# Substitutions in a minibinder against a MOSC domain-containing protein

The target is a MOSC domain-containing protein.

Target sequence: MRINEASPLAALMGRFPHAGRLELIALRPARGAPVVLVEQARLQPGKGLEGDRFAGREQSKRQVTLIQAEHLAVVAGLLQLPGLAPLGSTLFLEEMAARVRRNLVVSGINLLALKGRTFRLGEALLEYTGPCEPCSKMELALGPGGYNALRGHGGITARVLEGGAIVRGATLIPLP

Starting binder: GFSKKEYKKYADDFLDIIEMYDQQMDLPDEVDDELLKAMYQDYVYQGQSDIPYELFKDMYDEYKKQGGSAAFEKYLNQ

The two are predicted to dock like this:
Amino acid sequence: MRINEASPLAALMGRFPHAGRLELIALRPARGAPVVLVEQARLQPGKGLEGDRFAGREQSKRQVTLIQAEHLAVVAGLLQLPGLAPLGSTLFLEEMAARVRRNLVVSGINLLALKGRTFRLGEALLEYTGPCEPCSKMELALGPGGYNALRGHGGITARVLEGGAIVRGATLIPLP
Amino acid sequence: GFSKKEYKKYADDFLDIIEMYDQQMDLPDEVDDELLKAMYQDYVYQGQSDIPYELFKDMYDEYKKQGGSAAFEKYLNQ
Repeated sequence: MRINEASPLAALMGRFPHAGRLELIALRPARGAPVVLVEQARLQPGKGLEGDRFAGREQSKRQVTLIQAEHLAVVAGLLQLPGLAPLGSTLFLEEMAARVRRNLVVSGINLLALKGRTFRLGEALLEYTGPCEPCSKMELALGPGGYNALRGHGGITARVLEGGAIVRGATLIPLP
Repeated sequence: GFSKKEYKKYADDFLDIIEMYDQQMDLPDEVDDELLKAMYQDYVYQGQSDIPYELFKDMYDEYKKQGGSAAFEKYLNQ
């Protein structure tokens, strides 16, 4: 129960039965360019992913974005999107990641439950900074109802605290 | 016009609006008034800021002059 907090609620909020798994790394290399999927990448404090077009301020809360693989399936199901690869396939995740333009697809852990925490991803240390709520342009990316389908399923934003390498299959481990 | 003090009050909100949209779509070099208003309305609708629209628009004009988020922040702290 008690990690760094005495309250019963804090103990419940700290209970993660399984680590997450990094399923995909998506870079946005330039304005208008297609998303590029890579097997490995490097995270840098203040800059996010090397090779990504992120150009925000050094203290940005949006240096890198993460989305749950499970939520991509929920969104596709809510929209009944035609022509997608079978749910649960790598190709399905690749197609959805390209549409939603989040950087990292993670399975097996509730990303929103990382609120108030740092977490390790491969060699890097990240800080949860908030939900990654959809902007209205997600309606164009996903079709009618896409904006609304992503509400609550859009993943999280994060700040990089310590840089390092990440690779597909790396674990995501919450810290206290 | 608006002062730097007024800009600084809302700088975090302003930059978050820009970055939220740029992260999910590739913002053009010139954001027209229609898109700029949509960005503002979407963010304010979500309850994330009470920034007045006229201030947001004025800050966008200055942000463009400065050449991005890092430059804009530096300008505000001079």

All structures and binding outcomes here are computed predictions, and none has been measured in an experiment.

## E19K + E73D

Binder E19 hydrogen-bonds to target S60 and the R57 backbone, while binder E73 forms a salt bridge with R57. What happens if the first becomes lysine and the second aspartate?

Predicted affinity falls. K19 lies against target F54 and R62, close to the like charge of R28, and the shorter D73 has no steady contact. A positive side chain probably suits these arginines poorly, though the lost salt bridge may also count.

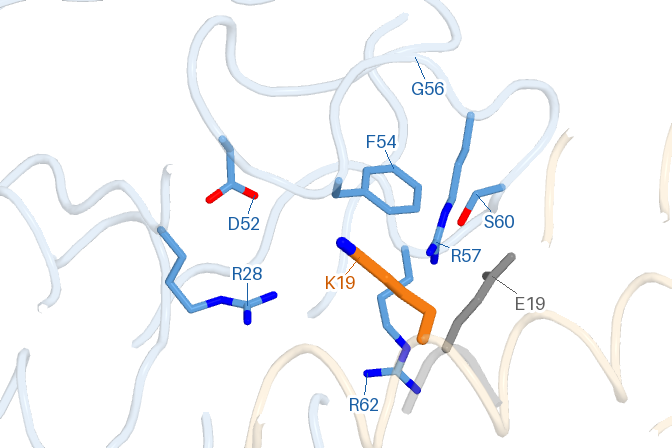
E19K near target R28, F54, R57 and R62, with the old side chain gray, the new one orange and target residues blue. These views use one predicted model apiece and draw its polar contacts as dashes; the text goes by what most predictions agree on, which may be fewer bonds.

## L15M + Q24S

Binder L15 rests on target R57. Binder Q24 fits against target P134, C135 and M138, hydrogen-bonding to R102 and the backbone of E133 and C135. How do methionine and serine fare in their places?

The result is a predicted loss. M15 still rests on R57, but S24 retains only the contact with C135. Serine seems too short to reach glutamine's other partners.

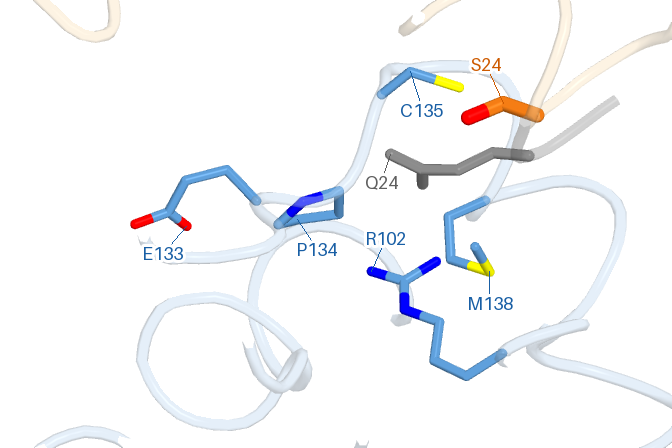
Q24S with target R102, E133, P134, C135 and M138.

## D26Y + D29S

In the loop after the binder's first helix, D26 forms salt bridges with target R53 and R101, and D29 with target R31. What do tyrosine and serine do here?

Together they are predicted to impair binding. Y26 lies against target G32, A33 and R101 and hydrogen-bonds to R101, while S29 makes no lasting contact. The new packing apparently cannot repay the loop's lost charge pairs.

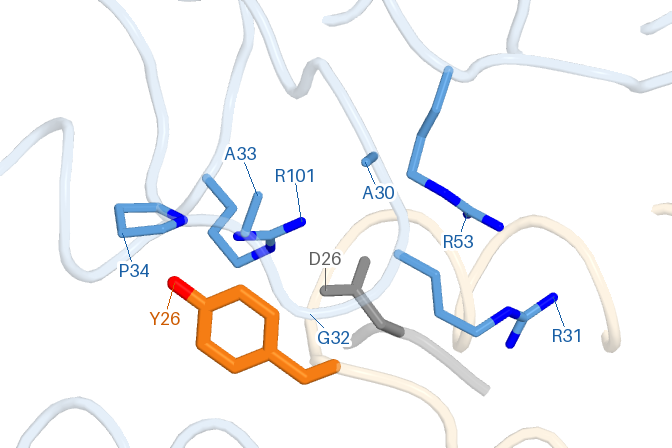
D26Y among target R31, G32, A33, R53 and R101.

## M20Q + L35E

Binder M20 sits against target R62 and C135, and L35, on the binder's second helix, grazes target K137. Does making both polar matter?

Predicted binding is about the same, and the starting design stays. Q20 hydrogen-bonds to R62 but leaves C135, and E35 hardly reaches K137. Binder Y21 loses its hydrogen bond to target S136, so the gains and losses may cancel.

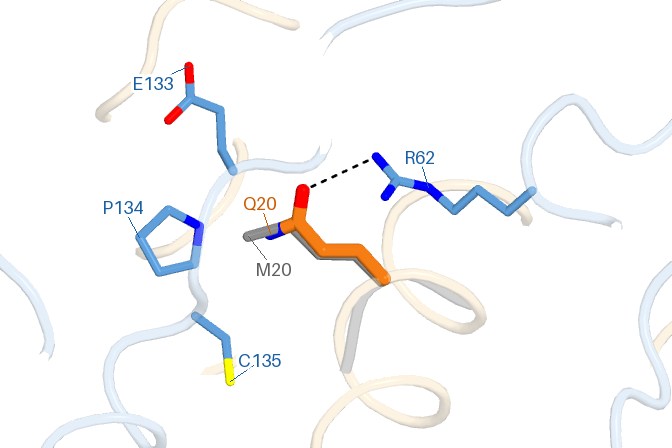
M20Q beside target R62, E133, P134 and C135.

## L35E + Q66H

What if glutamate again replaces binder L35, at the fringe of target K137, while histidine replaces binder Q66, which has no regular partner on the target?

Predicted affinity holds level, and neither substitution is kept. E35 now forms a salt bridge with K137, and H66 remains unengaged. A peripheral charge pair may be worth little because water competes for both partners.

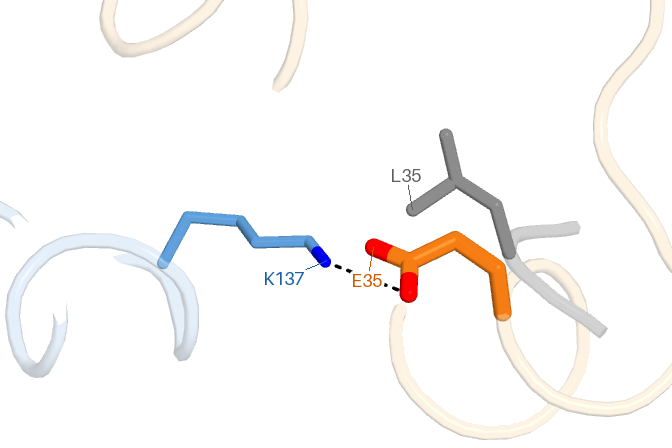
L35E next to target K137.

## Q24W + D42T

Binder Q24 nestles among target R102, C135 and M138, and binder D42 hydrogen-bonds to target Y147 and the S136 backbone. What follows from tryptophan at 24 and threonine at 42?

This step brings a large predicted loss. The binder can no longer be placed reliably, so its contacts offer no explanation. Tryptophan may be too bulky for the site, but its effect cannot be separated from that of D42T.

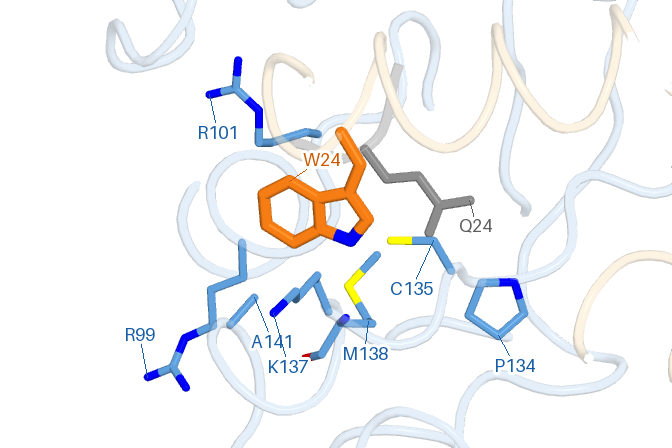
Q24W with target R101, P134, C135, K137 and M138.

## Q24R + S69Q

Suppose binder Q24, the hydrogen-bond partner of target R102, becomes arginine, and binder S69, which touches target R57, becomes glutamine. Which way does the prediction move?

Predicted affinity falls steeply, and the binding pose is again uncertain. Repulsion between R24 and the target's R102 is a plausible cause, although S69Q could contribute.

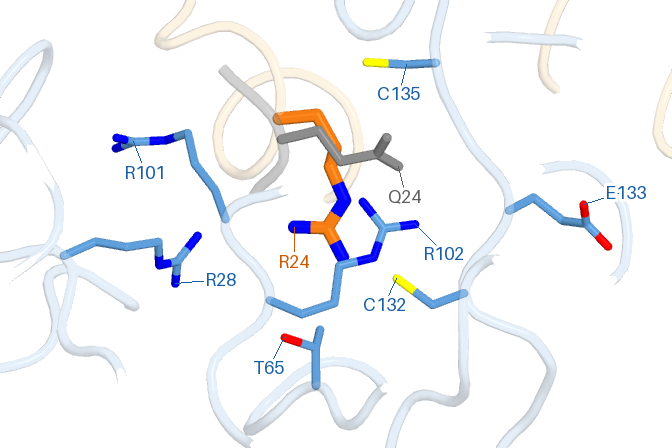
Q24R with target R28, T65, R101, R102 and C135.

## Q24E + E73M

Glutamate has nearly the shape of binder Q24, which reaches target R102, but carries a negative charge. Methionine removes the charge that pairs binder E73 with target R57. How does this exchange balance out?

It gives a predicted gain, and Q24E + E73M becomes the best design so far. E24 forms a salt bridge with R102, keeps the packing against target P134, C135 and M138, and still hydrogen-bonds to the C135 backbone. M73 leans on R57, which now pairs with binder D16 and E19. Adding a complementary charge at 24 without changing its reach is the likely benefit, though neither substitution is tested alone.

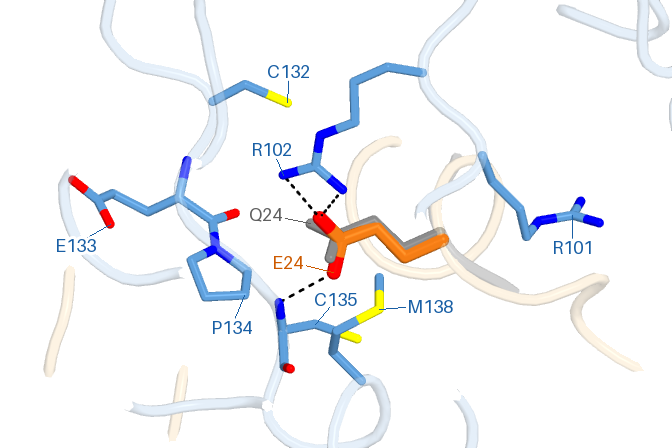
Q24E among target R101, R102, P134, C135 and M138.

## E19K + L35A

In the best design so far, binder E19 pairs with target R57 and hydrogen-bonds to S60, and binder L35 touches target K137. How are lysine and alanine received in this setting?

They are predicted to impair binding severely, and no dependable pose emerges. Both designs containing E19K have lost ground, which suggests that the charge reversal is costly. Trimming L35 may add to the damage.

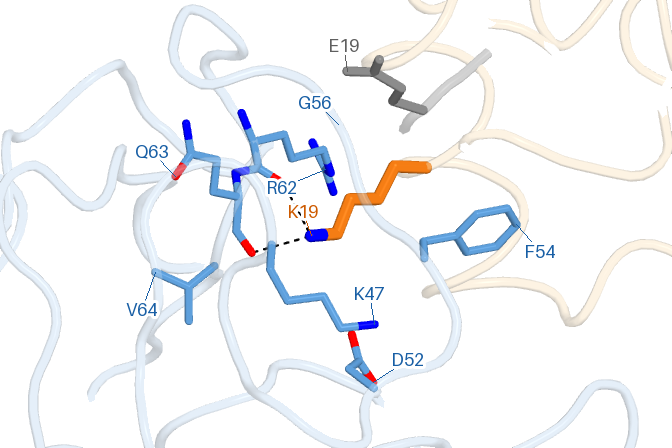
E19K with target D52, F54, G56 and R62.

## D16E + Y21R

Binder D16 pairs with target R57 and K61. Binder Y21 covers target C135 and K137 and hydrogen-bonds to S136. What comes of lengthening the acid and exchanging the ring for arginine?

The predicted loss is large, with a pose too uncertain to interpret. Arginine might be repelled by K137 while giving up aromatic packing, but the longer acid cannot be cleared of blame.

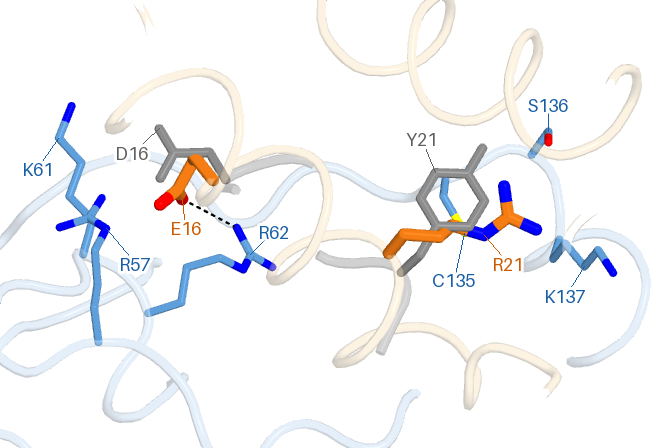
D16E + Y21R with target R57, K61, R62, C135, S136 and K137.

## L35Y + G47F

On the binder's second helix, L35 meets target K137, and G47 has no consistent target contact. What do aromatic rings at both positions do?

Predicted affinity rises sharply, and both substitutions join the best design so far. Y35 lies against K137, while F47 finds no steady partner on the target. Binder M25 gains contact with target C135, and binder D42 adds packing and a hydrogen bond to target S136.

Tyrosine may offer the lysine a broader surface, and replacing a flexible glycine may steady the helix. The contacts do not settle which matters more, or fully explain the size of the gain.

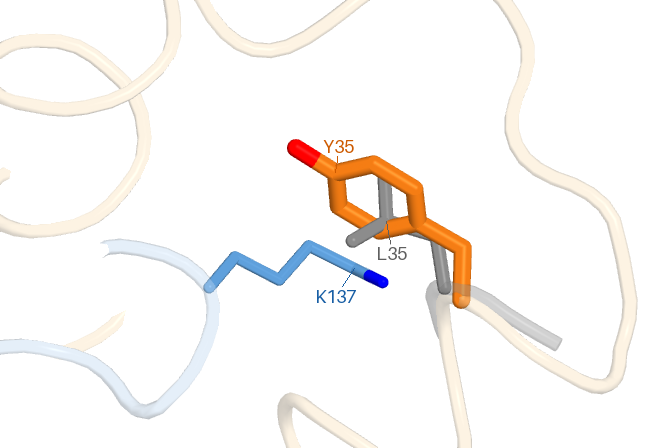
L35Y next to target K137.

## D16E + E24K

Binder D16 now forms a salt bridge with target R62, as binder E24 does with target R102. What if the first grows longer and the second reverses its charge?

A steep fall in predicted affinity follows. E16 preserves its salt bridge, but K24 puts a positive charge close to R62 and R102, and neighbouring binder Q23 loses its packing against target T65. Repulsion at 24 is the likelier cause, in keeping with the arginine result.

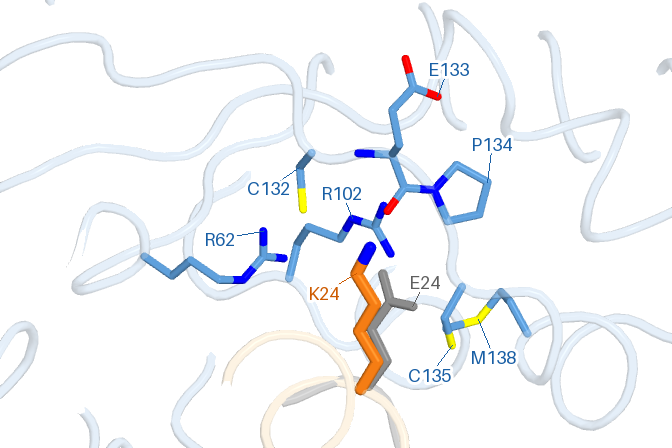
E24K among target R62, R102, E133, C135 and M138.

## E24D + Y35E

Binder E24 pairs with target R102 while touching P134, C135 and M138, and binder Y35 rests on target K137. How does the design respond to a shorter acid at 24 and a new acid at 35?

Binding is predicted to weaken greatly, even though D24 keeps the salt bridge and E35 gains one with K137. D24 no longer touches P134, and binder Q23 and M25 lose contacts too. Charge alone seems insufficient: glutamate's reach, tyrosine's ring or both probably matter.

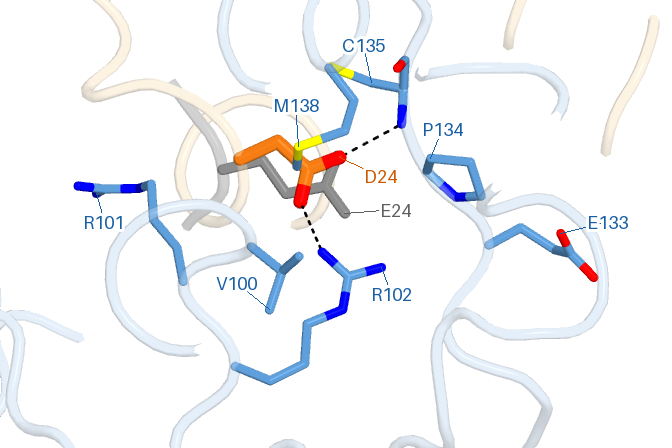
E24D with target R101, R102, P134, C135 and M138.

## D12E + M20Y

Binder D12 holds target R57 through a salt bridge and a backbone hydrogen bond, and binder M20 contacts target R62 and C135. What happens when both grow, to glutamate and tyrosine?

The pair produces a large predicted loss. E12 keeps only the salt bridge. Y20 retains methionine's partners and adds a hydrogen bond to the C135 backbone, but binder Q23 loses its hydrogen bonds with target R101 and its packing against R28. The larger ring may shift the helix at its neighbour's expense.

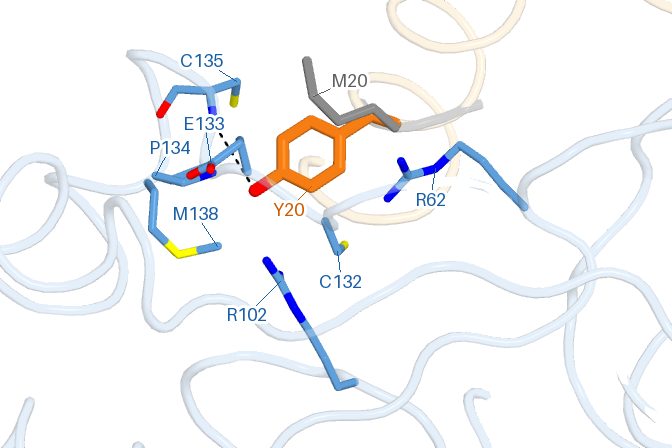
M20Y with target R62, R102, E133 and C135.

## M20Q + Y35T

Glutamine again replaces binder M20, between target R62 and C135, and this time threonine replaces binder Y35, beside target K137. Where does that leave the design?

Predicted affinity falls. Q20 keeps both partners and hydrogen-bonds to the target's E133 backbone, and T35 still touches K137, but binder M25 leaves C135. Since an earlier pair containing M20Q made little difference, the missing tyrosine ring is the stronger suspect.

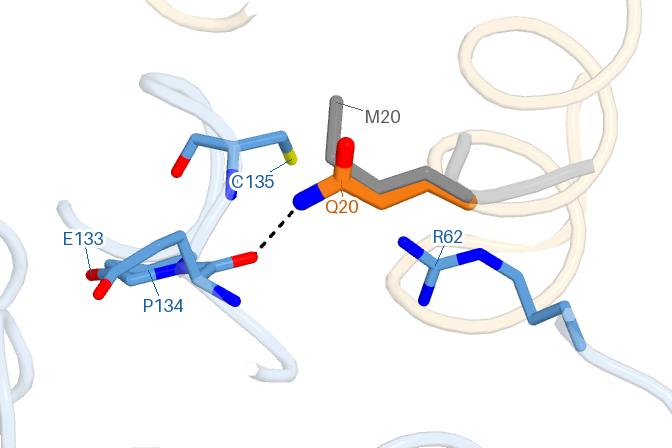
M20Q beside target R62, E133, P134 and C135.

## D22H + A38L

Binder D22 forms a salt bridge with target R53 and uses its backbone to hydrogen-bond to target R28. Binder A38 only brushes target S136 and K137. What do histidine and leucine bring?

They bring a predicted loss. L38 reaches K137, but H22 makes only glancing contact with target R53 and R101, and binder Q23 loses packing against target T65. The added leucine contact probably fails to offset the broken salt bridge.

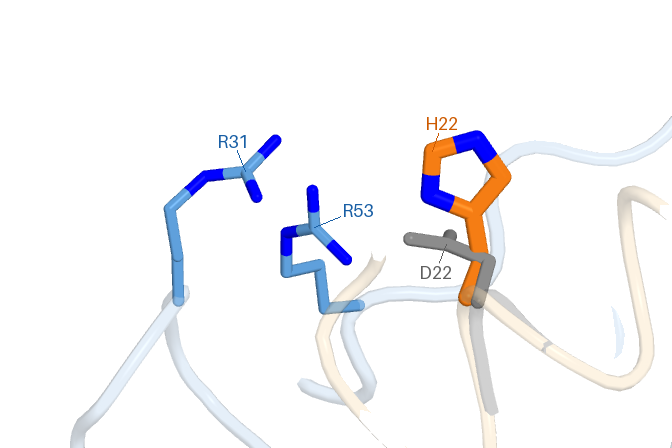
D22H near target R31 and R53.

## Q24E + L35Y + G47F + E73M

The best design overall carries these four substitutions and is predicted to bind far better than the start, with a confidently modelled interface.

Final binder: GFSKKEYKKYADDFLDIIEMYDQEMDLPDEVDDEYLKAMYQDYVYQFQSDIPYELFKDMYDEYKKQGGSAAFMKYLNQ

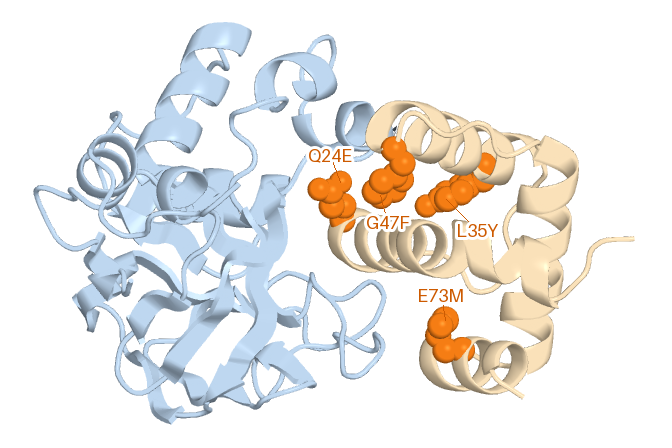
The final complex, with the target pale blue, the binder pale orange and the substituted side chains as orange spheres.

So what does this target want from a binder? The predictions favor an acidic first helix and loop facing its arginines. Binder D12, D16, D22, D26 and D29 all form salt bridges, and E19 hydrogen-bonds to target S60 and the R57 backbone. At binder position 24 they favor glutamate, which pairs with target R102 and is long enough to fit against P134, C135 and M138.

Around these charges, the favored design keeps binder Q23 hydrogen-bonded to target R28, T65 and R101, binder M20, Y21 and M25 against target C135, and binder D42 on target S136. It adds tyrosine at 35, against target K137, together with phenylalanine at 47, and does without an acid at 73.

Because the substitutions come in pairs, each single-position lesson is an inference. With that caution, the predictions argue against positive charge at binder positions 19, 21 and 24, shorter or much bulkier residues at 24, a large ring at 20, losing the ring at 35, and removing the acids at 22, 26 and 29.